# An antibody Fv against a Pseudomonas HEAT repeat protein

The starting design is a 226-residue antibody Fv that lies across a helical face of its target, a HEAT repeat domain-containing protein from Pseudomonas. All structures and binding outcomes described here are computed, and none is measured.

Target sequence: MNMRYHDPDLSRDEAIRDLATGDTDKATTALISIGLNETDGIWAQDTCLKYMDDDNPMIASAAIVAIGHIARRFGALDMEKVSPALQQAERKAPSLRGVIGSALDDIEMFT

Starting design: VH: QVQLVQSGAEVKKPGSSVKVSCKASGGSFNAAAIHWVRQAPGQGLEWIGRIRPLRDVTNYNQKFKGRATITADKSTSTAYMELSSLRSEDTAVYYCARGLFAAFWGLLYWGQGTLVTVSS VL: QIQLTQSPSSLSASVGDRVTITCSASSSVLFLYWYQQKPGKAPKAWIYYTSILASGVPSRFSGSGSGTDYTLTISSLQPEDFATYYCQQDNGDPLTFGGGTKVEIK

In silico complex, binder last:
């Protein structure tokens, strides 16, 4: 089923390929698609955690937004991994504080 | 699907206040911030502020700080925006708007708008 | 507060033309959103997360950009595309809109 409402519609292989390019627009779209579409919640979470540490704050932001999507879709996260990753992302780039706050609201709302 | 229904048009005198309501239905009220945006005749969009009902946290455009008060009543799924010390340049259509959830940030659902006319 | 400057403020174009609208931010933003508004109506979400089309938006629309410079492009303008387009950012404080670009029939 294609999720065409507000969602990008990338296959996992397309998302992996786009992430590997280093292009900000493609990586951002891929991470949001992973958060919205991926049926494997563990793979989706682990992938977002990897890119949450990216030096590019736009890519890190997309990973953080995607964690919010995963929280909403699956109702659970591995918070032992997610909490420290969010804290490290904010230390690395204080400009992420706003998007981290939004993701924490989604985590509280949906898990 | 979320729907936002606003209170009706108002005519106000300078120096008075107006309070516009925005009733949400068709989703969890706490899932996303409710924003207030205005548009003066023939002009662009201007963000007034937002409330995040989950945390009861508000943020305001600095231009309106001290004059705007945004609140929410979770029991009625209704947000409010009150603007005080009205002037003629406050004549505008006032919109409430929200996204899907907190991390979305886009304003997907819009109320129908409330015309507030400030005239002597 | 991040200022968004849209260019041009208005343009006239014919059906079939390629149209490009720019939105420049006074400092880097994380995501850029676009809205379409027709007279007498509330704005409609058009493009979110810089480049992702909202549901029902025709594929002739595209968005791109990063950092401070963003664009909305219509590859072949259609009669229903005559409207005002606004960009918007939200770095979490405060949310700001661009001044709008009115697209008119030539």
């Amino acid at each position: 089923m294609n999720m065409r409402y507000h969602d990008p519609d990338l296959s996992r292989d397309e998302a992996i390929r786009d992430l590997a390019t280093g292009d900000t627009d493609k990586a951002t779209t891929a991470l949001i698609s992973i958060g919205l579409n991926e049926t494997d919640g563990i793979w989706a979470q682990d992938t977002c955690l990897k890119y949450m540490d990216d030096d590019n704050p736009m890519i890190a932001s997309a990973a953080i937004v995607a964690i919010g999507h995963i929280a909403r879709r699956f109702g659970a996260l591995d918070m032992e991994k997610v909490s420290p990753a969010l804290q490290q992302a904010e230390r690395k780039a204080p400009s992420l504080r706003g998007v981290i706050g939004s993701a924490l609201d989604d985590i509280e709302m949906f898990t | 699907q979320v729907q936002l229904v606003q209170s009706g048009a108002e005519v106000k005198k300078p120096g008075s206040s107006v309070k516009v309501s925005c009733k949400a239905s068709g989703g969890s009220f706490n899932a996303a911030a409710i924003h207030w945006v205005r548009q003066a005749p023939g002009q662009g969009l201007e963000w007034i502020g937002r409330i995040r009902p989950l945390r009861d946290v508000t943020n305001y455009n600095q231009k309106f700080k001290g004059r705007a008060t945004i609140t929410a009543d979770k029991s009625t799924s209704t947000a409010y925006m009150e603007l005080s010390s009205l002037r003629s340049e406050d004549t505008a259509v006032y919109y409430c708007a929200r996204g899907l959830f907190a991390a979305f940030w886009g304003l997907l659902y819009w109320g129908q708008g409330t015309l507030v006319t400030v005239s002597s | 507060q991040i200022q968004l400057t849209q260019s041009p403020s208005s343009l006239s174009a014919s059906v079939g033309d390629r149209v490009t609208i720019t939105c420049s931010a006074s400092s880097s933003v994380l995501f850029l959103y676009w809205y379409q508004q027709k007279p007498g109506k509330a704005p409609k979400a058009w493009i979110y997360y810089t480049s992702i089309l909202a549901s029902g938006v025709p594929s002739r629309f595209s968005g791109s950009g990063s950092g401070t410079d963003y664009t909305l492009t219509i590859s072949s303008l259609q009669p229903e595309d005559f409207a005002t387009y606004y960009c918007q950012q939200d770095n979490g404080d405060p949310l700001t809109f661009g001044g709008g670009t009115k697209v008119e029939i030539k």

Numbering is sequential along each chain rather than by an antibody scheme. Binder residues are marked heavy or light, and unmarked residues belong to the target.

CDR-H3 occupies the centre, where the backbones of heavy A102 and heavy A103 hydrogen-bond to target D106, and heavy F101 rests against H69, R72 and D106. On one side, heavy R55 forms salt bridges with D105 and E108. On the other, the light chain covers a largely nonpolar surface that includes I32, M58, A62 and V65. Each design is compared with the baseline, the best design so far.

## CDR-H3 and the loops around it

The first design combines heavy N30L, heavy L108V and light F31Y. Heavy N30 lies against M109, heavy L108 grazes Y5, and light F31 covers S61, A62 and V65. Together the mutations greatly lower predicted affinity. No reliable pose emerges, so contacts cannot explain the loss, although a tyrosine hydroxyl might be costly to bury beside A62 and V65.

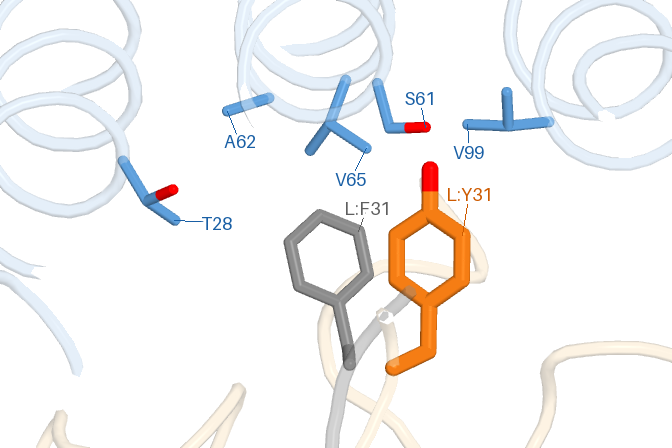
Light F31Y is laid onto the starting pose near target T28, S61, A62, V65 and V99, with the old side chain gray, the new one orange and target residues blue. The close-ups each come from a single predicted structure, whose polar contacts are dashed; the text goes by what most predictions agree on, which may be fewer bonds.

The next design carries heavy F101Y, heavy A103Y and light L30I. Heavy F101 meets H69, R72 and D106, heavy A103 sits against V65 and S102, and light L30 touches P57, M58 and S61. Predicted binding is far weaker than that of the baseline. Again the binder cannot be placed with confidence. Tyrosine may be too large for the alanine's site, but its effect is not isolated.

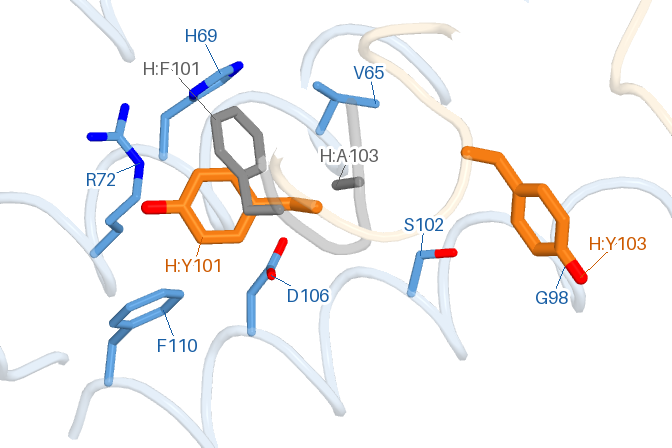
Heavy A103Y and heavy F101Y are laid onto the starting pose near target V65, H69, R72, S102 and D106.

Heavy A103T alone replaces the same alanine, which touches V65 and S102 and bonds to D106 through its backbone. The mutation pushes predicted binding sharply upward, and this design becomes the baseline. Threonine keeps the earlier contacts, adds a side-chain hydrogen bond to D106, and reaches target G68 and A103. Its small branched side chain probably fills the site while supplying a partner for the carboxylate. The pose also shifts: heavy R52 gains a hydrogen bond to the G101 backbone, and heavy W105 loses its bond to S102.

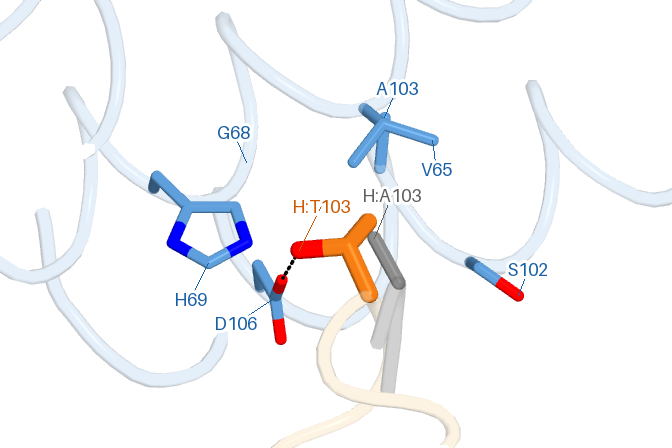
Heavy A103T is shown among target V65, G68, H69, S102, A103 and D106.

Light G92F places a ring at a CDR-L3 position with no persistent target contact. The predicted effect is that binding gets much weaker. The phenylalanine reaches M58, but heavy N30 leaves M109 and heavy R52 loses its bond to G101. Accommodating the ring here may disturb the heavy chain's side of the interface.

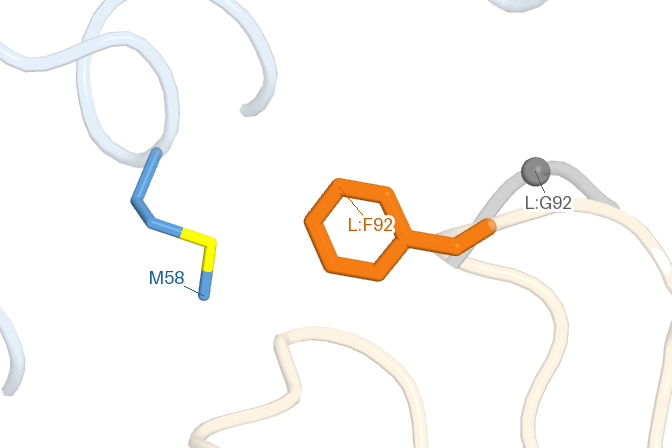
Light G92F is shown beside target M58.

## The edges near the target's termini

Heavy A31D, heavy F101Y and light Y48A come together. Heavy A31 brushes D106 and M109, heavy F101 contacts H69, R72, D106 and F110, and the framework residue light Y48 touches M3. With these mutations, the binder is predicted to grip the target far less well. The new tyrosine hydrogen-bonds to R72, the aspartate meets F110 and the alanine meets Y5, but the pose moves and heavy R52 leaves G101. The added bond apparently cannot offset the other changes.

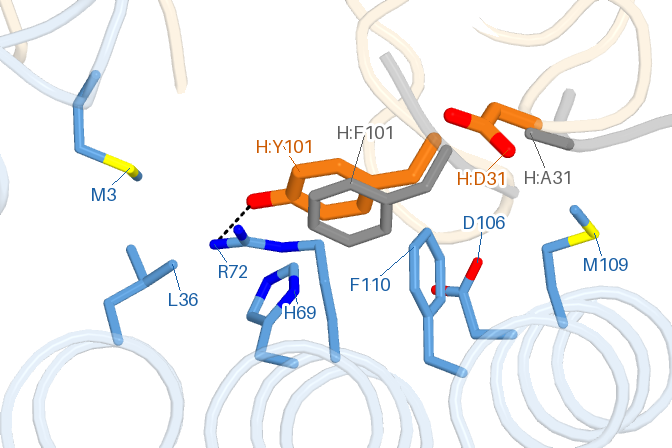
Heavy F101Y and heavy A31D are shown with target H69, R72, D106, M109 and F110.

Another design joins heavy F104M to light L53N and light S55H. Heavy F104 grazes H69, light L53 rests on R4, and light S55 skims N2, M3 and R4. Its computed binding trails the baseline by a wide margin. The methionine finds Y5 and the histidine M3, while the asparagine has no stable partner. In the shifted pose heavy F101 loses H69 and D106, suggesting a poor exchange of central contacts for peripheral ones.

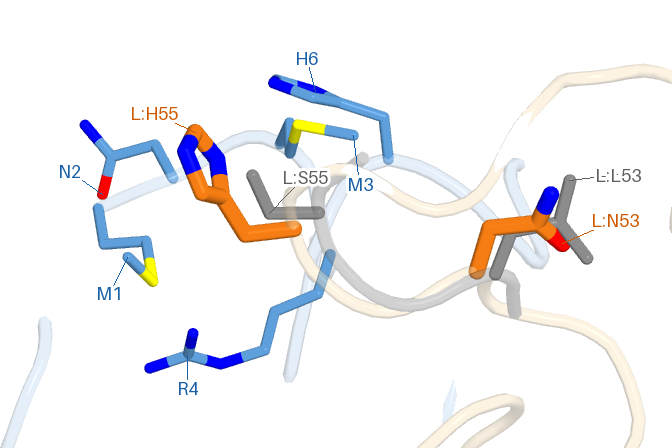
Light S55H and light L53N are shown with target M1, N2, M3, R4 and H6.

Heavy S28T adds a methyl group to a CDR-H1 residue that only just reaches M109. This lowers predicted affinity. Threonine settles against M109 and light Y48 gains contact with Y5, so the contacts do not explain the decline.

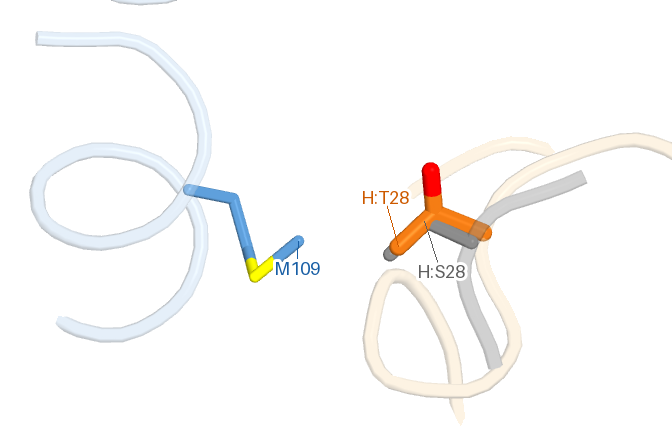
Heavy S28T is shown beside target M109.

## The nonpolar surface and the acidic helix

Heavy W105A, light L30N and light L53K each replace a large hydrophobic residue. Heavy W105 covers V65 and V99, light L30 touches T28, M58 and A62, and light L53 meets R4. Predicted binding is on par with the baseline, which is retained. The alanine loses contact, the asparagine meets S61 and the lysine grazes Y5. Either the old packing is dispensable, or new heavy-chain contacts with N2 and M3 compensate.

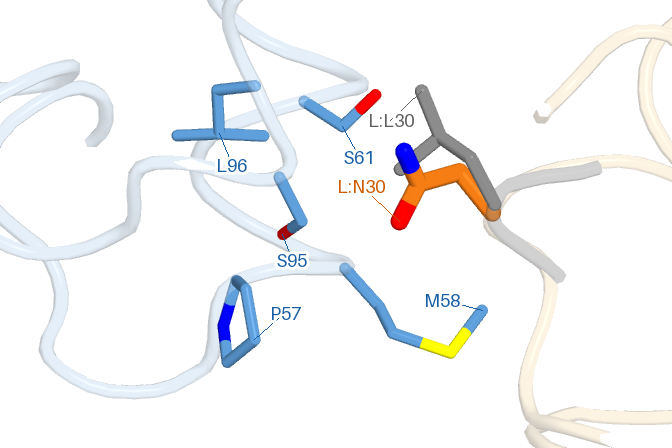
Light L30N is shown near target P57, M58, S61, S95 and L96, with the old binder laid onto the new pose.

Light N91D puts a negative charge where asparagine lightly touches M58. It pushes predicted binding downward. The aspartate finds no lasting partner, and heavy R52 loses its packing against G101. An unpaired charge near the interface may be unfavourable, although the link to the heavy chain is unclear.

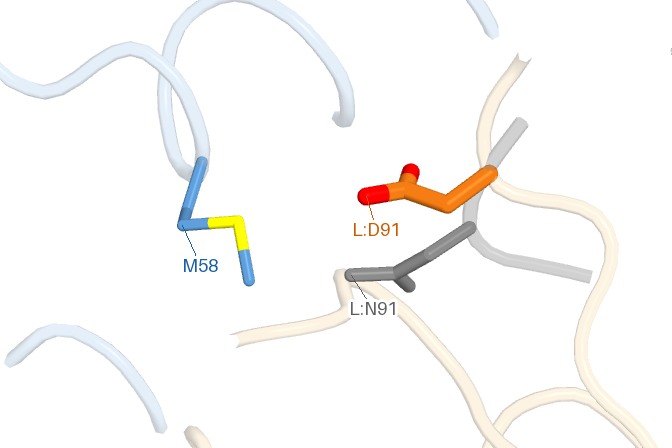
Light N91D is shown near target M58.

Heavy R55Y replaces the CDR-H2 arginine that pairs with D105 and E108 and hydrogen-bonds to the L104 backbone. Binding is expected to get weaker. Tyrosine only brushes the acidic residues, and the pose shifts. The likely cause is the loss of a positive charge suited to this acidic patch.

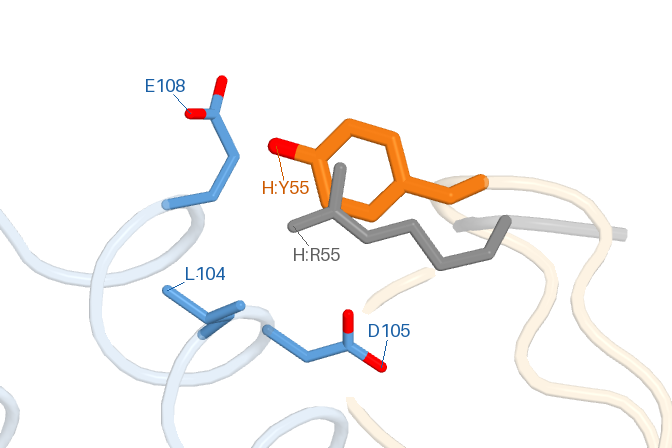
Heavy R55Y is shown with target L104, D105 and E108.

Heavy T103A is next combined with light S51K and light G92F. The threonine bonds to D106 and fits among target V65, G68, S102 and A103, whereas light S51 grazes H6 and light G92 has no regular partner. The modelled grip is much worse. The lysine pairs with D7 and the phenylalanine meets P57, M58, S95 and L96, but the alanine scarcely reaches S102 and heavy R55 loses its bridge to E108. The binder seems to slip from its central anchor.

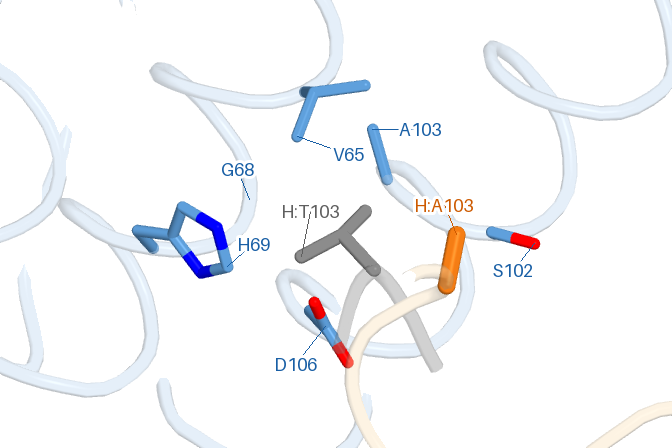
Heavy T103A is shown among target V65, G68, H69, S102, A103 and D106.

Heavy F101T removes the ring that lies against H69, R72, D106 and F110. Predicted binding resembles that of the baseline, and the mutation is not kept. Threonine still touches R72 and F110, while heavy F104 takes up H69, which may explain why the ring can be spared.

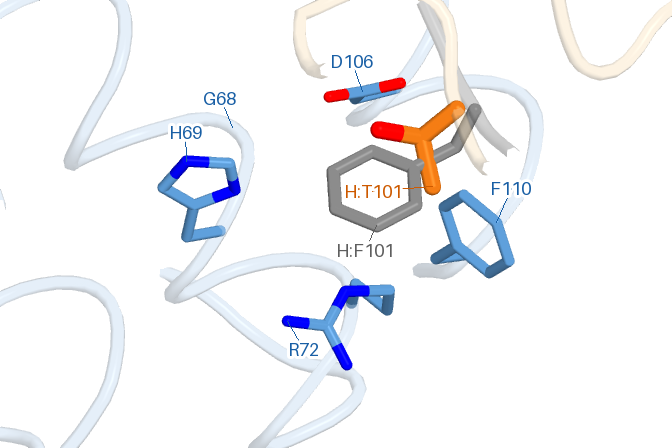
Heavy F101T is shown with target G68, H69, R72, D106 and F110.

## The light-chain loops

Light L53D, light G92F and light P94T are introduced together. Light L53 touches R4, while the other original residues make no sustained contact. The combination raises predicted affinity and becomes the baseline, with heavy T103 retained. In a shifted pose, light F92 nestles against V65, G98, V99 and S102, and heavy T103 gains a hydrogen bond to H69 as light Y49 loses its own. Neither light D53 nor light T94 steadily contacts the target. Since light G92F alone is strongly unfavourable, one or both companions probably help the ring reach this site.

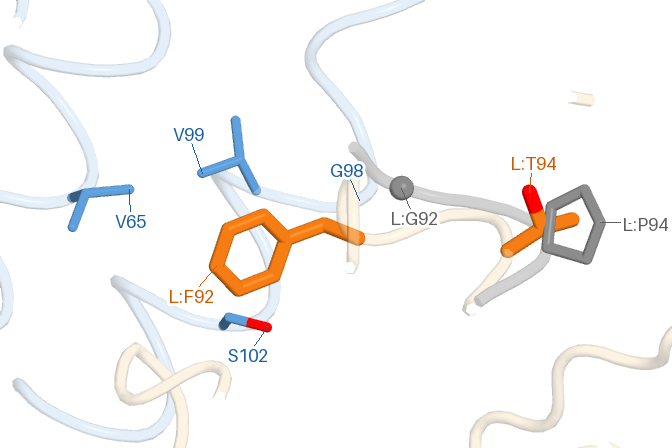
Light G92F and light P94T are shown with target V65, G98, V99 and S102.

Light L32S alters a CDR-L1 leucine that has no consistent target contact. Computed binding is level with the new baseline, which stays. Serine grazes Y5, and heavy T103 loses its bond to H69 as heavy W105 moves against that residue, suggesting that this bond is replaceable.

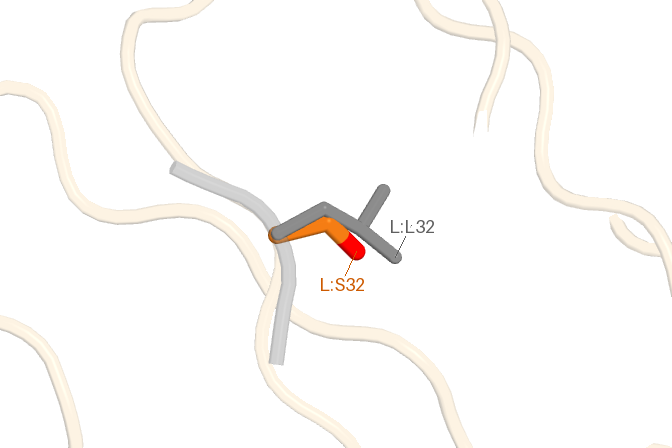
Light L32S is shown with no target residue close enough to draw.

## The centre and rim of the interface

Heavy S28T, heavy F101T and heavy T103A form the next design. The serine skims M109, the phenylalanine contacts H69, R72, D106 and F110, and heavy T103 hydrogen-bonds to H69 and D106. Together they move predicted binding downward. Heavy T28 meets M109, but heavy T101 keeps only F110 and heavy A103 only S102. Lost contact with D106 is a plausible cause, although heavy S28T is also unfavourable alone on the earlier baseline.

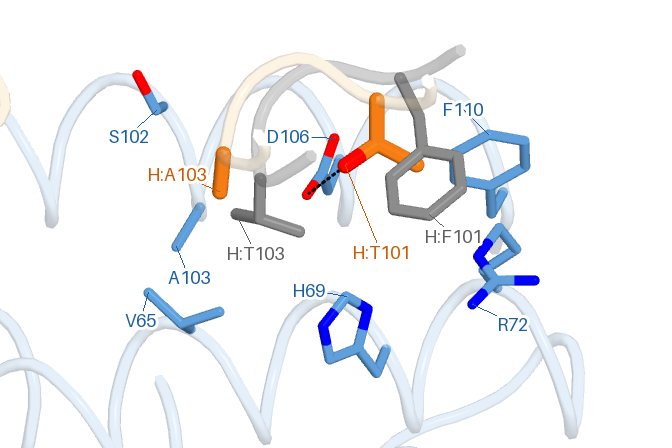
Heavy T103A and heavy F101T are shown with target V65, H69, R72, S102, D106 and F110.

Heavy N30L, now alone, replaces the asparagine lying against M109. Binding is predicted to get neither stronger nor weaker, so the baseline stands. Leucine touches the same methionine, and its greater hydrophobicity seems to offer little at this edge.

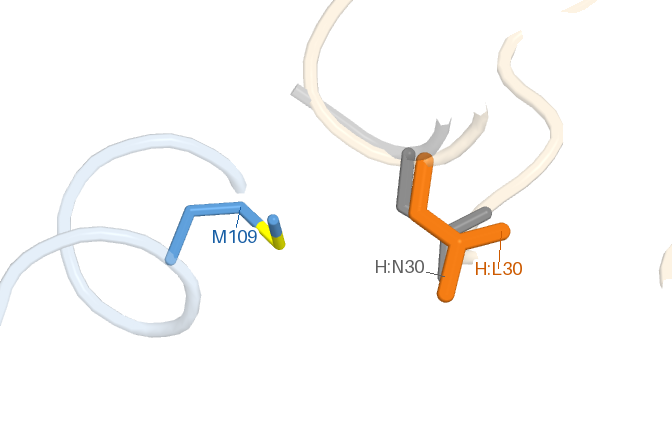
Heavy N30L is shown beside target M109.

Light S51R lengthens a CDR-L2 residue that is in faint contact with L36. The modelled grip is about the same, and the mutation is not carried forward. The pose shifts, with the arginine's backbone bonding to D7 and the light framework engaging R4. These N-terminal contacts appear to bring no net benefit.

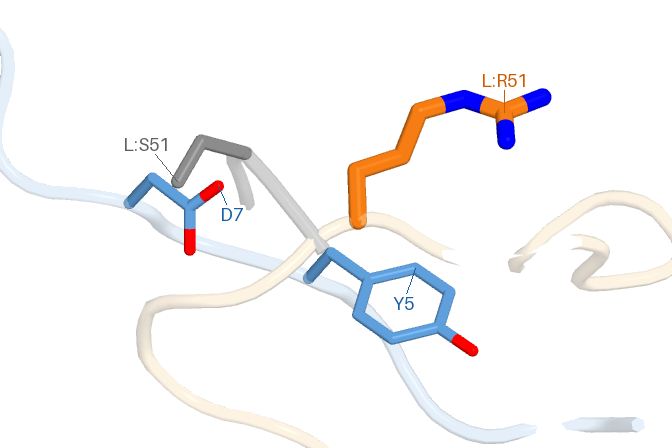
Light S51R is shown near target Y5 and D7, with the old binder laid onto the new pose.

Heavy A32V accompanies heavy T103A and heavy W105F. Heavy A32 has no stable contact, heavy T103 bonds to H69 and D106, and heavy W105 rests on V65. Predicted binding is close to that of the baseline, which remains in place. The valine makes no lasting contact, the alanine and phenylalanine both touch S102, and the alanine keeps the backbone bond to D106. That bond, with new heavy-chain packing against D105 and M109, may cushion the loss of threonine.

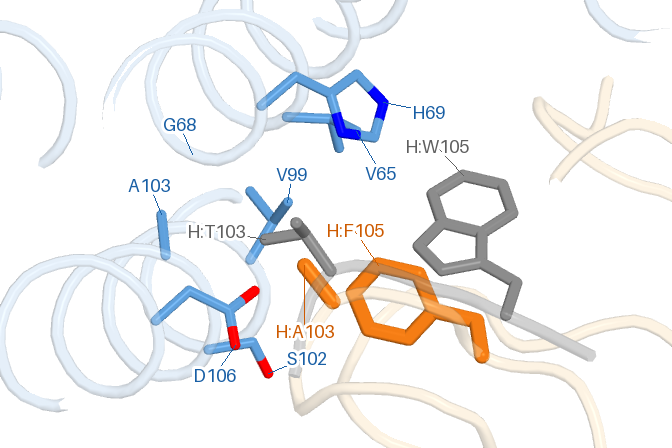
Heavy T103A and heavy W105F are shown with target V65, H69, V99, S102 and D106.

## The interface as a whole

The best design carries heavy A103T with light L53D, light G92F and light P94T. Its interface is confidently modelled, and its predicted binding is far stronger than that of the starting design.

Final design: VH: QVQLVQSGAEVKKPGSSVKVSCKASGGSFNAAAIHWVRQAPGQGLEWIGRIRPLRDVTNYNQKFKGRATITADKSTSTAYMELSSLRSEDTAVYYCARGLFATFWGLLYWGQGTLVTVSS VL: QIQLTQSPSSLSASVGDRVTITCSASSSVLFLYWYQQKPGKAPKAWIYYTSIDASGVPSRFSGSGSGTDYTLTISSLQPEDFATYYCQQDNFDTLTFGGGTKVEIK

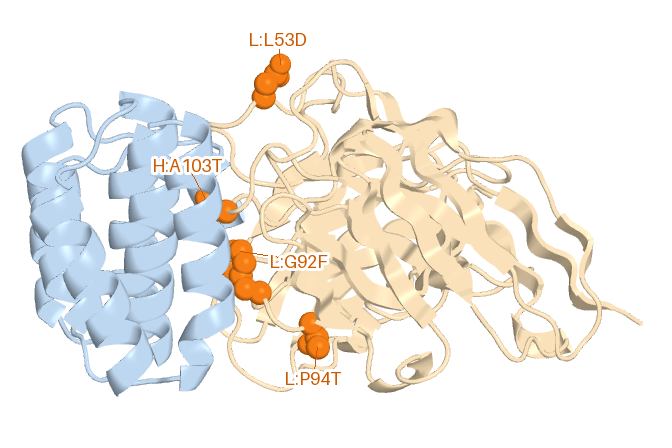
The final complex is shown with the target pale blue, the binder pale orange and the side chains that differ from the start as orange spheres.

The predictions favour a binder that holds target D106 through the backbone of heavy positions 102 and 103. Threonine at heavy 103, small and able to donate a hydrogen bond, gives the only gain traced to a single mutation, though alanine is tolerated in one combination. Beside this anchor, the acidic D105 and E108 suit positive charge, supplied by heavy R52 and heavy R55. Nonpolar residues cover the flanks, with heavy L54 against M109 and light L30, light F31 and light Y49 across I32, M58, A62 and V65. Phenylalanine at light 92 is favoured only alongside light D53 and light T94, where it reaches the surface around V65 and V99.

There is latitude at heavy 30, 101 and 105 and at light 32 and 51, where some substitutions leave predicted binding unchanged. The predictions argue against trading heavy R55 for tyrosine, placing aspartate at light 91 or threonine at heavy 28, and adding light F92 alone. Less certainly, they disfavour a bulky ring at heavy 103. Contacts gained near the target's N terminus accompany no predicted improvement, so the favoured designs keep their hold on the helix that runs from G98 to F110.